# Mutating a minibinder against a nucleotidyltransferase domain protein

The target is the polymerase beta nucleotidyltransferase domain-containing protein from Candidatus Viridilinea mediisalina.

Target sequence: MSVNCLMLSRTNGVMTSSRQHPMLPNDPLVALLARTCGALPFLHAALLFGSAARAALQAASDLDLALLFAEHAIPSPMDRIELQAALSQNAGREVDLIILNQASPILAFQAVKKGLLIACPDRRAYAGFVVQLISQYADFKHVRQPIEAAVLARRVYA

Starting binder: PSPEERWEAEDAVKKAELRALWREVAPLFGRVLRENPERGDELEAEVSRAAQAFVEVVDNPVPLEEHDRLIAQRKSIIAKLREALA

A model of the two together, with the target as the first chain:
Amino acid sequence: MSVNCLMLSRTNGVMTSSRQHPMLPNDPLVALLARTCGALPFLHAALLFGSAARAALQAASDLDLALLFAEHAIPSPMDRIELQAALSQNAGREVDLIILNQASPILAFQAVKKGLLIACPDRRAYAGFVVQLISQYADFKHVRQPIEAAVLARRVYA
Amino acid sequence: PSPEERWEAEDAVKKAELRALWREVAPLFGRVLRENPERGDELEAEVSRAAQAFVEVVDNPVPLEEHDRLIAQRKSIIAKLREALA
Repeated sequence: MSVNCLMLSRTNGVMTSSRQHPMLPNDPLVALLARTCGALPFLHAALLFGSAARAALQAASDLDLALLFAEHAIPSPMDRIELQAALSQNAGREVDLIILNQASPILAFQAVKKGLLIACPDRRAYAGFVVQLISQYADFKHVRQPIEAAVLARRVYA
Repeated sequence: PSPEERWEAEDAVKKAELRALWREVAPLFGRVLRENPERGDELEAEVSRAAQAFVEVVDNPVPLEEHDRLIAQRKSIIAKLREALA
């Protein structure tokens, strides 16, 4: 049964890239990170993201890794540091770790919309997270708008 | 007000309703996934399509008729989610 992630519509298969050198699902680094993340206790999902990684995975570019944990298993600051170091050692390159449970809506939305879902041990928890994230994202975008309908209704127009 | 100003005011009101409805959808869907996971799995595709459509409306202007369609769609989804929890 196919995975129907909220941000991965069923338009044309999983990850049909065209012109870029995207991180492919079969890339040895992706496979390694998927295994490492999939073994983490209480992980719901892991995504690789970041524009440098998507455009050119060639240099000493850092990898951005976003992790979603069960609410009761969110890493402490010290556990996060240790996990980031272990992931960097396993990957052989610097990994910048973002904990989706605590990330800003903008950063979390970037990771979900533009990232590669490399492990998803709890698909239902991930789907629930994404739906809630979209609510937070929509509210954030509204706050940036200068005028609400009530404010517009009070404006005097010639 | 100008036609453009009237359109912008209507657009803002409908977007506020869409946000309000999504604030209902999100926690209901989360509950259904936990409490009635078989039904949650059946509804996931419909909720996923509505989520994608909402992102499009948040990021881009769309015709007012499209807002009305999305409002109706979300009310339908909310009803299904509530039924799944009853």

All structures and binding effects described here are computed predictions, not measurements.

## Glu5Lys+Arg19Glu+Leu33Met

Q: In the starting binder, our first reference, Arg19 rests on target Ala138 and hydrogen-bonds to His142. Binder Leu33 touches target Arg124 and Ala127, while Glu5 has no steady partner. How does Glu5Lys+Arg19Glu+Leu33Met affect complex formation?

A: It is predicted to be strongly disfavored. The binder shifts, Glu19 only grazes target His142, and Met33 loses target Ala127. A shorter, acidic residue near target Asp139 may be partly responsible.

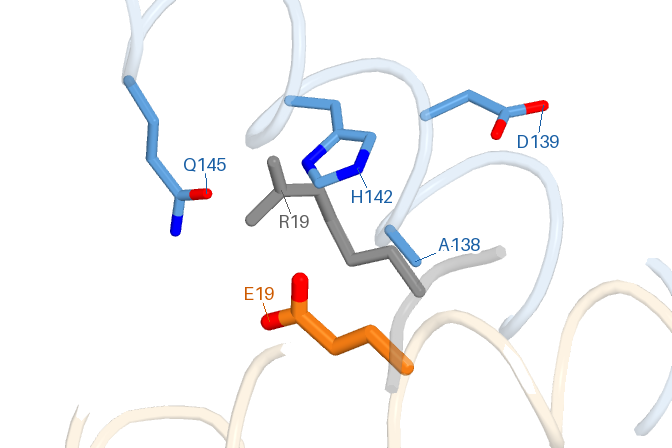
Arg19Glu, with the old side chain gray, the new one orange, and target residues including Ala138, Asp139 and His142 blue. Only one of the repeated predictions is pictured each time, with dashes for its possible hydrogen bonds; the description keeps to bonds found in a majority of the models.

## Trp22Leu+Leu33Thr+Pro37Asp

Q: Binder Trp22 covers target Val131, Ile134 and Ser135 and hydrogen-bonds to the Val131 backbone. Binder Leu33 and Pro37 meet target Arg124. True or false: Trp22Leu+Leu33Thr+Pro37Asp favors binding.

A: False; predicted binding is far worse, with no reliable placement on the target. Leucine lacks tryptophan's broad ring and side-chain hydrogen bond donor, which probably contributes.

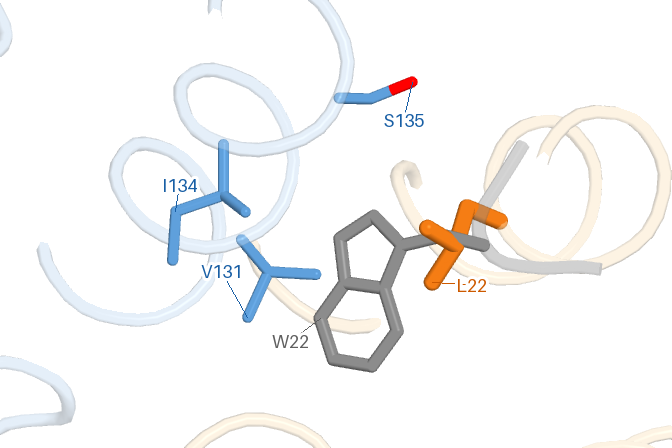
Trp22Leu overlaid on the reference pose, beside target Val131, Ile134 and Ser135.

## Glu8Tyr+Ala26Leu+Leu33Lys+Val47Asn

Q: Binder Ala26 sits against target Val131 and Gln132, and Leu33 against target Arg124 and Ala127. Binder Val47 and Glu8 contribute little contact. Can I order Glu8Tyr+Ala26Leu+Leu33Lys+Val47Asn without losing binding?

A: No, binding is expected to drop sharply, and no convincing complex forms. Leu26 may crowd the interface, while the polar replacements at 33 and 47 may spoil hydrophobic packing.

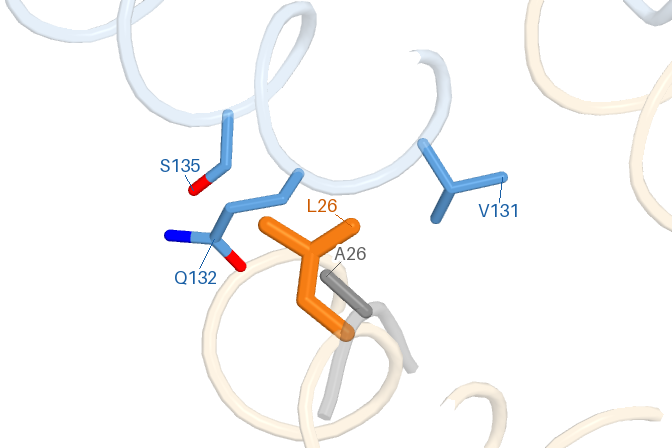
Ala26Leu overlaid on the reference pose, beside target Val131, Gln132 and Ser135.

## Pro27Asn+Ala51Phe+Phe54Gln

Q: Binder Pro27 grazes target Gln132, Ala51 grazes target Ile134, and Phe54 lies on target Ile134 and Ala138. Does Pro27Asn+Ala51Phe+Phe54Gln push affinity up or down?

A: Far down, in the prediction. Asn27 hydrogen-bonds to target Gln132 and Phe51 reaches target Met7, Val130 and Ile134, but the binder shifts and Gln54 hardly meets its old partners. The gains may not repay uncovering that hydrophobic patch.

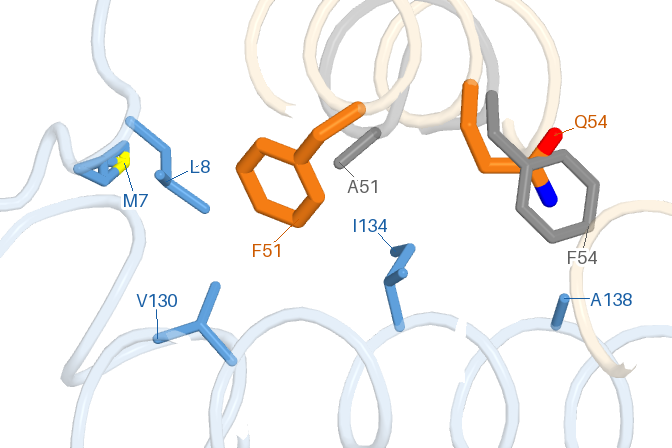
Ala51Phe and Phe54Gln with target Met7, Val130, Ile134 and Ala138.

## Glu8Asn+Arg19Gln+Ala26Asn

Q: Binder Arg19 contacts target Ala138 and His142, Ala26 contacts target Val131 and Gln132, and Glu8 has no lasting partner. Would Glu8Asn+Arg19Gln+Ala26Asn help or hurt the interaction?

A: It is predicted to hurt badly, leaving the binder's position uncertain. Plausibly, glutamine lacks the reach and charge needed at 19, and asparagine is too polar to sit against target Val131.

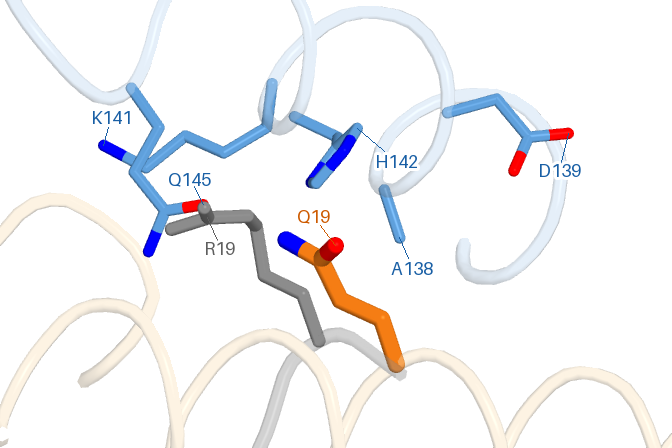
Arg19Gln with target Ala138, Asp139 and His142.

## Glu8Ile+Arg23Glu+Phe29Glu+Glu44Trp

Q: Binder Arg23 and Glu44 form salt bridges with target Asp139 and Arg123, respectively. Binder Phe29 covers target Ala127 and Val131, and Glu8 is unengaged. What does Glu8Ile+Arg23Glu+Phe29Glu+Glu44Trp do to complex formation?

A: It is computed to be heavily disfavored, with no dependable bound structure. Likely problems include Glu23 facing another acid and Glu29 bringing charge onto a nonpolar surface.

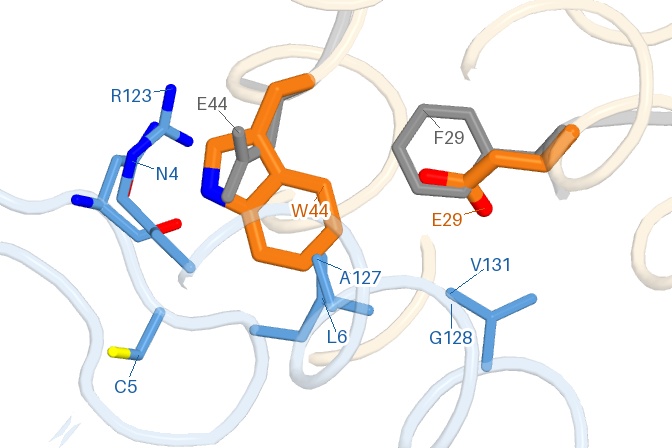
Glu44Trp and Phe29Glu overlaid on the reference pose, with target Arg123, Ala127 and Val131.

## Glu8Pro+Ala9Ser+Arg23Lys+Glu44Ala

Q: Binder Glu8 and Ala9, in the first helix, make no steady target contact. Arg23 pairs with target Asp139, and Glu44 with target Arg123. True or false: Glu8Pro+Ala9Ser+Arg23Lys+Glu44Ala favors binding.

A: False; modelled binding is much weaker. Lys23 keeps its salt bridge, while Ala44 only brushes target Met7 in a shifted complex. The contacts do not clearly explain so large a drop, though proline may disturb the helix.

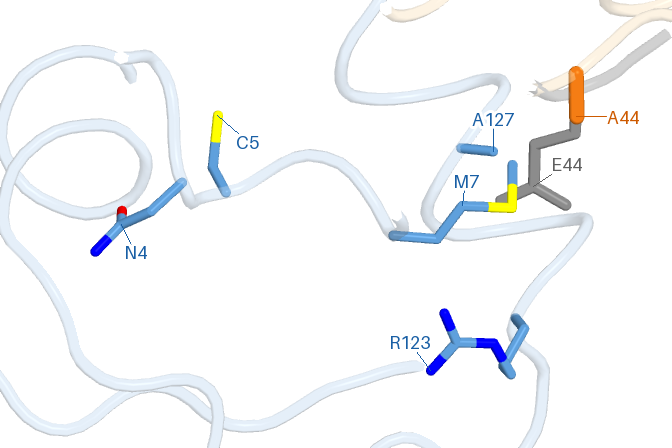
Glu44Ala with target Met7, Arg123 and Ala127.

## Pro37Asp+Ala45His+Ala51Gly+Asp59Leu

Q: Binder Asp59 forms a salt bridge with target Lys113 and a hydrogen bond with Tyr137. Binder Pro37 touches target Arg124, while Ala45 and Ala51 offer little contact. Is Pro37Asp+Ala45His+Ala51Gly+Asp59Leu safe to order?

A: No, predicted binding falls steeply, and the binder cannot be placed reliably. Leucine can make neither polar interaction at 59, and glycine may loosen the second helix.

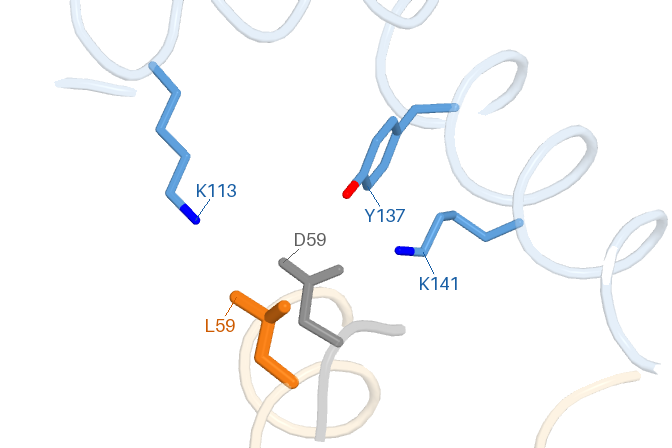
Asp59Leu overlaid on the reference pose, beside target Lys113, Tyr137 and Lys141.

## Glu5Gln+Arg23Ala+Phe29Tyr

Q: Binder Arg23 pairs with target Asp139, Phe29 rests on target Ala127 and Val131, and Glu5 has no regular partner. Which way does Glu5Gln+Arg23Ala+Phe29Tyr push affinity?

A: Neither way, it seems: predicted binding is about the same, and the reference stays. Ala23 loses the salt bridge, while Tyr29 still meets target Val131. This suggests that the bridge is dispensable and that either aromatic ring can serve at 29.

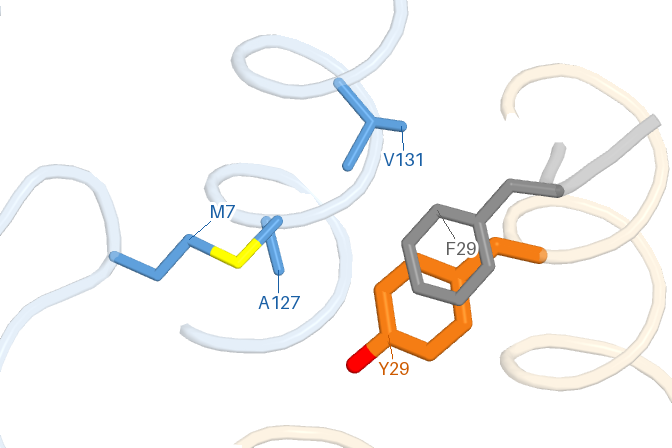
Phe29Tyr with target Met7, Ala127 and Val131.

## Asp41Lys+Ser48Tyr+Val58Ile

Q: Binder Asp41 pairs with target Arg123 and Arg124, Ser48 touches target Leu6, and Val58 nestles against target Tyr137, Ala138 and Lys141. Would Asp41Lys+Ser48Tyr+Val58Ile help or hurt?

A: It is expected to hurt severely, and no credible bound arrangement emerges. The arginines probably repel Lys41, and the larger side chains at 48 and 58 may not fit.

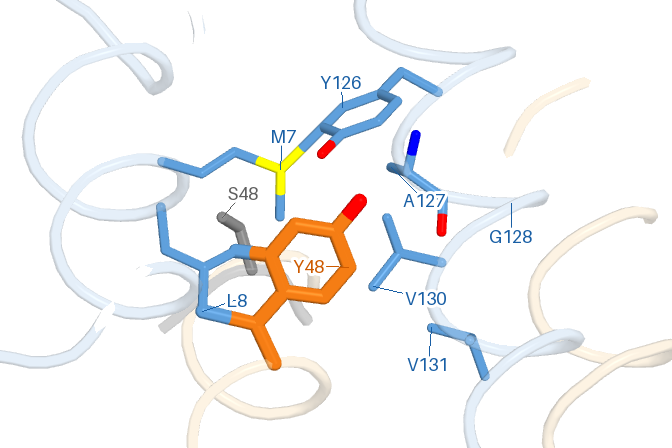
Ser48Tyr with target Met7, Leu8, Tyr126 and Val130.

## Glu8Arg+Glu44Asp+Gln52Asp

Q: Binder Glu44 forms a salt bridge with target Arg123, while Glu8 and Gln52 lack steady partners. What is your prediction for complex formation with Glu8Arg+Glu44Asp+Gln52Asp?

A: It is predicted to be favored, and this design becomes the reference. The binder shifts, Asp44 gives up the bridge, Arg8 stays unengaged, and Asp52 only skims target Val3. These contacts do not explain the gain, and no single mutation can be credited.

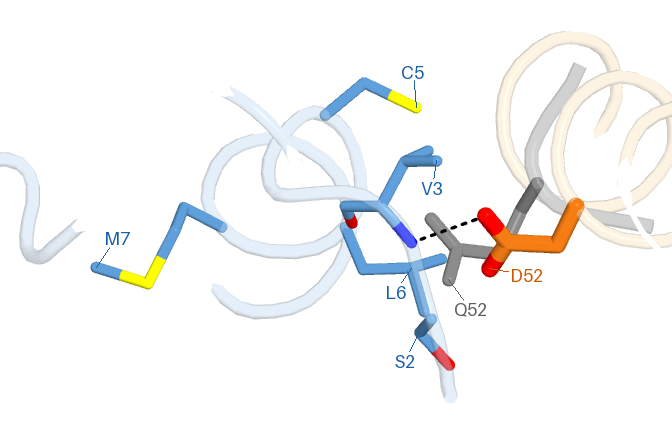
Gln52Asp with target Val3, Cys5 and Leu6.

## Ala26Leu+Pro37Lys+Ser48Tyr+Phe54Trp

Q: Binder Ala26 meets target Val131 and Gln132, Pro37 meets target Arg124, and Phe54 meets target Ile134 and Ala138. Binder Ser48 now has no steady contact. True or false: Ala26Leu+Pro37Lys+Ser48Tyr+Phe54Trp favors binding over the new reference.

A: False; computed binding is far poorer, without a trustworthy pose. Three enlarged side chains may hold the helices off the target, and Lys37 may repel target Arg124.

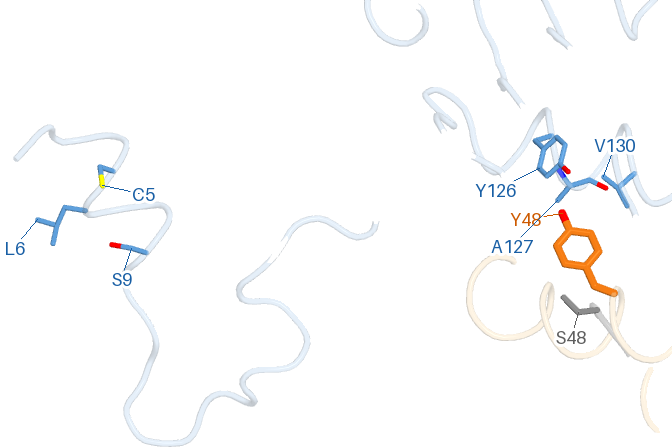
Ser48Tyr with target Leu6, Tyr126, Ala127 and Val130.

## Lys15Arg+Pro27Arg+Gly30Arg+Asp59Glu

Q: Binder Lys15 and Gly30 have no steady partners, Pro27 grazes target Gln132, and Asp59 bonds with target Lys113 and Tyr137. Can I order Lys15Arg+Pro27Arg+Gly30Arg+Asp59Glu without worrying about binding?

A: Yes, binding is predicted to improve, and all four mutations join the reference. Arg30 lies across target Gly128, Val131 and Gln132, hydrogen-bonding to the last. Glu59 preserves the aspartate's interactions, while Arg15 and Arg27 find no lasting contact. Arg30 plausibly fills space that glycine leaves empty, although its effect is not isolated.

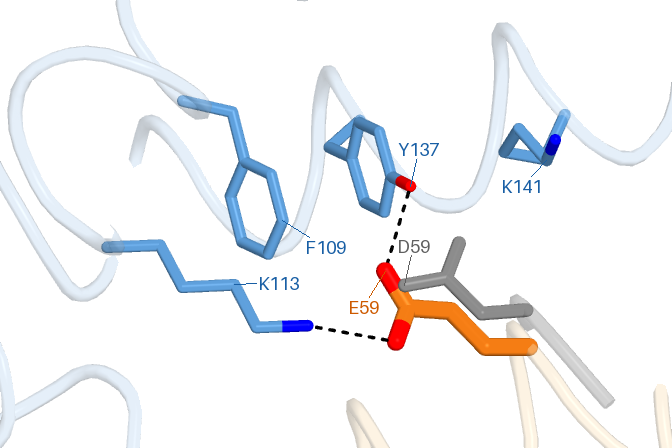
Asp59Glu with target Phe109, Lys113, Tyr137 and Lys141.

## Asp41Glu+Ala51Ser+Phe54Trp

Q: In this reference, binder Asp41 pairs with target Arg124, Ala51 touches target Met15, and Phe54 covers target Ile134 and Ala138. Do you think Asp41Glu+Ala51Ser+Phe54Trp moves affinity up or down?

A: Down, by prediction. Glu41 and Trp54 keep the same partners, and Ser51 hydrogen-bonds to target Lys113. However, binder Glu59 loses its bridge to that lysine and Val55 leaves target Ile134, so the cost may come from the binder shifting.

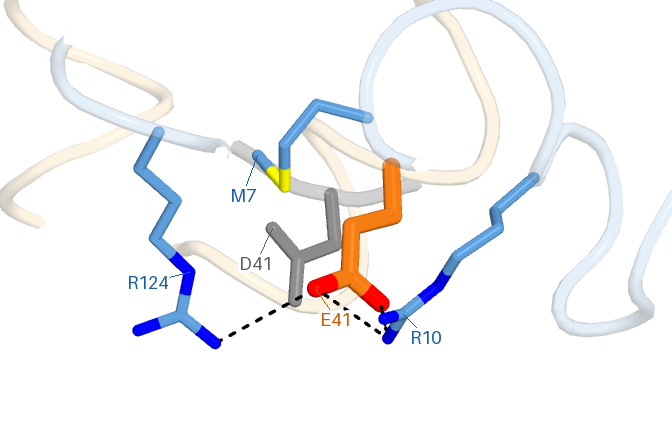
Asp41Glu with target Met7, Arg10 and Arg124.

## Ala26Leu+Asp44Glu+Ser48Asn+Val55Ile

Q: Binder Ala26, Asp44 and Ser48 now touch target Val131, Leu8 and Met15, respectively. Binder Val55 sits on target Phe109 and Ile134. Would Ala26Leu+Asp44Glu+Ser48Asn+Val55Ile help or hurt?

A: The modelled interaction suffers greatly. Glu44 pairs with target Arg123 and Ile55 keeps its partners, but Asn48 makes only glancing contacts. Leu26 reaches target Gln132 while binder Arg30 loses its packing there and on target Gly128, suggesting competition for space.

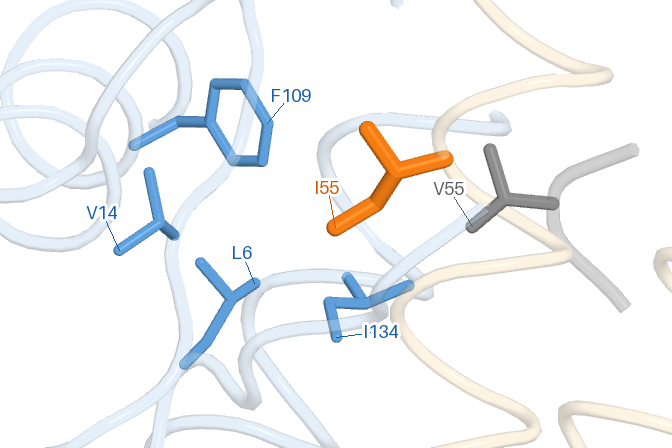
Val55Ile with target Leu6, Val14, Phe109 and Ile134.

## Arg23Tyr+Val47Tyr+Phe54Tyr

Q: Binder Arg23 pairs with target Asp139, Val47 brushes target Val131, and Phe54 rests on target Ile134 and Ala138. How does complex formation respond to Arg23Tyr+Val47Tyr+Phe54Tyr?

A: It is predicted to be strongly disfavored. Tyr23 hydrogen-bonds to target Asp139, Tyr47 meets target Met15 and Val131, and Tyr54 retains its partners. The added bulk may displace the first helix: binder Trp22 trades its hydrogen bond to the target Val131 backbone for one to Ser135, and binder Arg19 and Leu33 lose some packing.

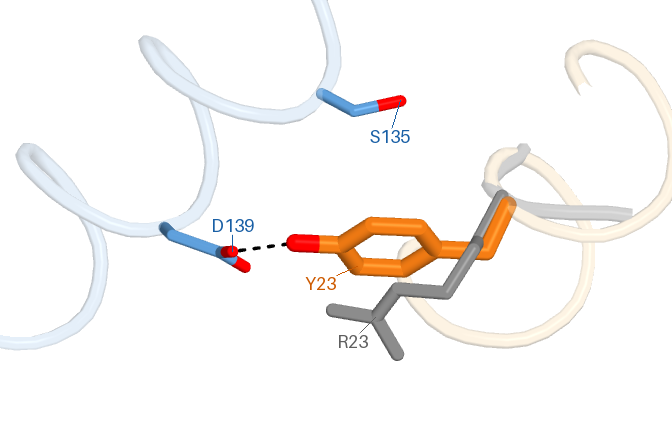
Arg23Tyr beside target Ser135 and Asp139, with the reference binder overlaid on the new pose.

## Phe29Leu+Asp41Tyr+Asp52Asn

Q: Binder Phe29 touches target Val131, Asp41 pairs with target Arg124, and Asp52 skims target Val14, Met15 and Thr16. True or false: Phe29Leu+Asp41Tyr+Asp52Asn favors binding.

A: False; binding is expected to be much worse, and the complex is poorly defined. Tyrosine cannot replace the salt bridge at 41, which may matter alongside losing the ring at 29.

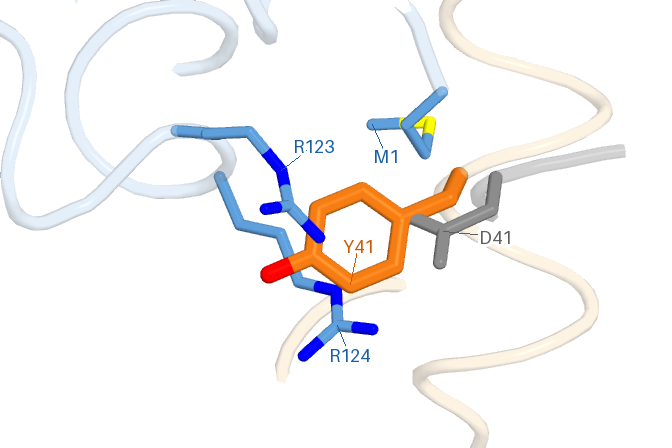
Asp41Tyr overlaid on the reference pose, beside target Arg123 and Arg124.

## The final design

The best predicted binder carries Glu8Arg+Glu44Asp+Gln52Asp and Lys15Arg+Pro27Arg+Gly30Arg+Asp59Glu. It improves on the start, and its interface is modelled with confidence.

Final sequence: PSPEERWRAEDAVKRAELRALWREVARLFRRVLRENPERGDELDAEVSRAADAFVEVVENPVPLEEHDRLIAQRKSIIAKLREALA

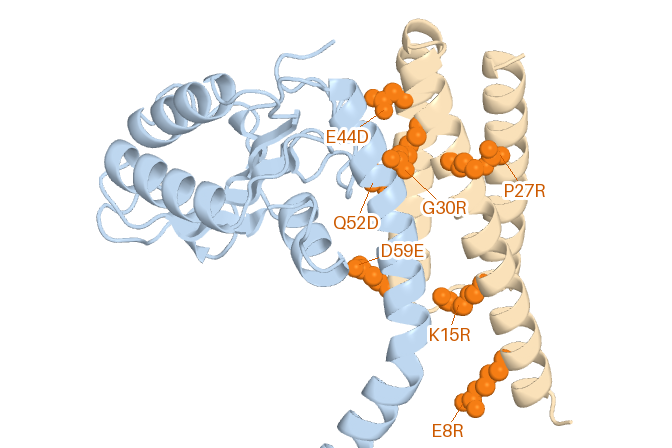
The final complex, with the target pale blue, the binder pale orange, and side chains that differ from the start as orange spheres.

## What this target wants from a binder

The predictions favor two helices covering the nonpolar stripe of target Ala127, Val131, Ile134 and Ala138, with complementary charges around it. Because the mutations come in groups, preferences at single positions are inferences.

On the binder's first helix, they favor a long, basic Arg19 near target Asp139 and His142, and Trp22 for both packing and its hydrogen bond to the target backbone. A small Ala26, an aromatic ring at 29 and a hydrophobic Leu33 continue the surface, with Arg30 reaching target Gln132.

On the second helix, they favor Phe54 with compact valines at 55 and 58, and small side chains at 48 and 51. Binder Pro37 and an acid at 41 suit target Arg124, while either acid at 59 suits target Lys113 and Tyr137. The salt bridges from binder positions 23 and 44 appear optional.

The changes to avoid are those that add bulk at binder positions 26 or 48, replace Phe54, put polar groups on the nonpolar stripe, or bring like charges together. New contacts alone are a poor guide, since several designs gain them, disturb existing ones and are predicted to bind less well.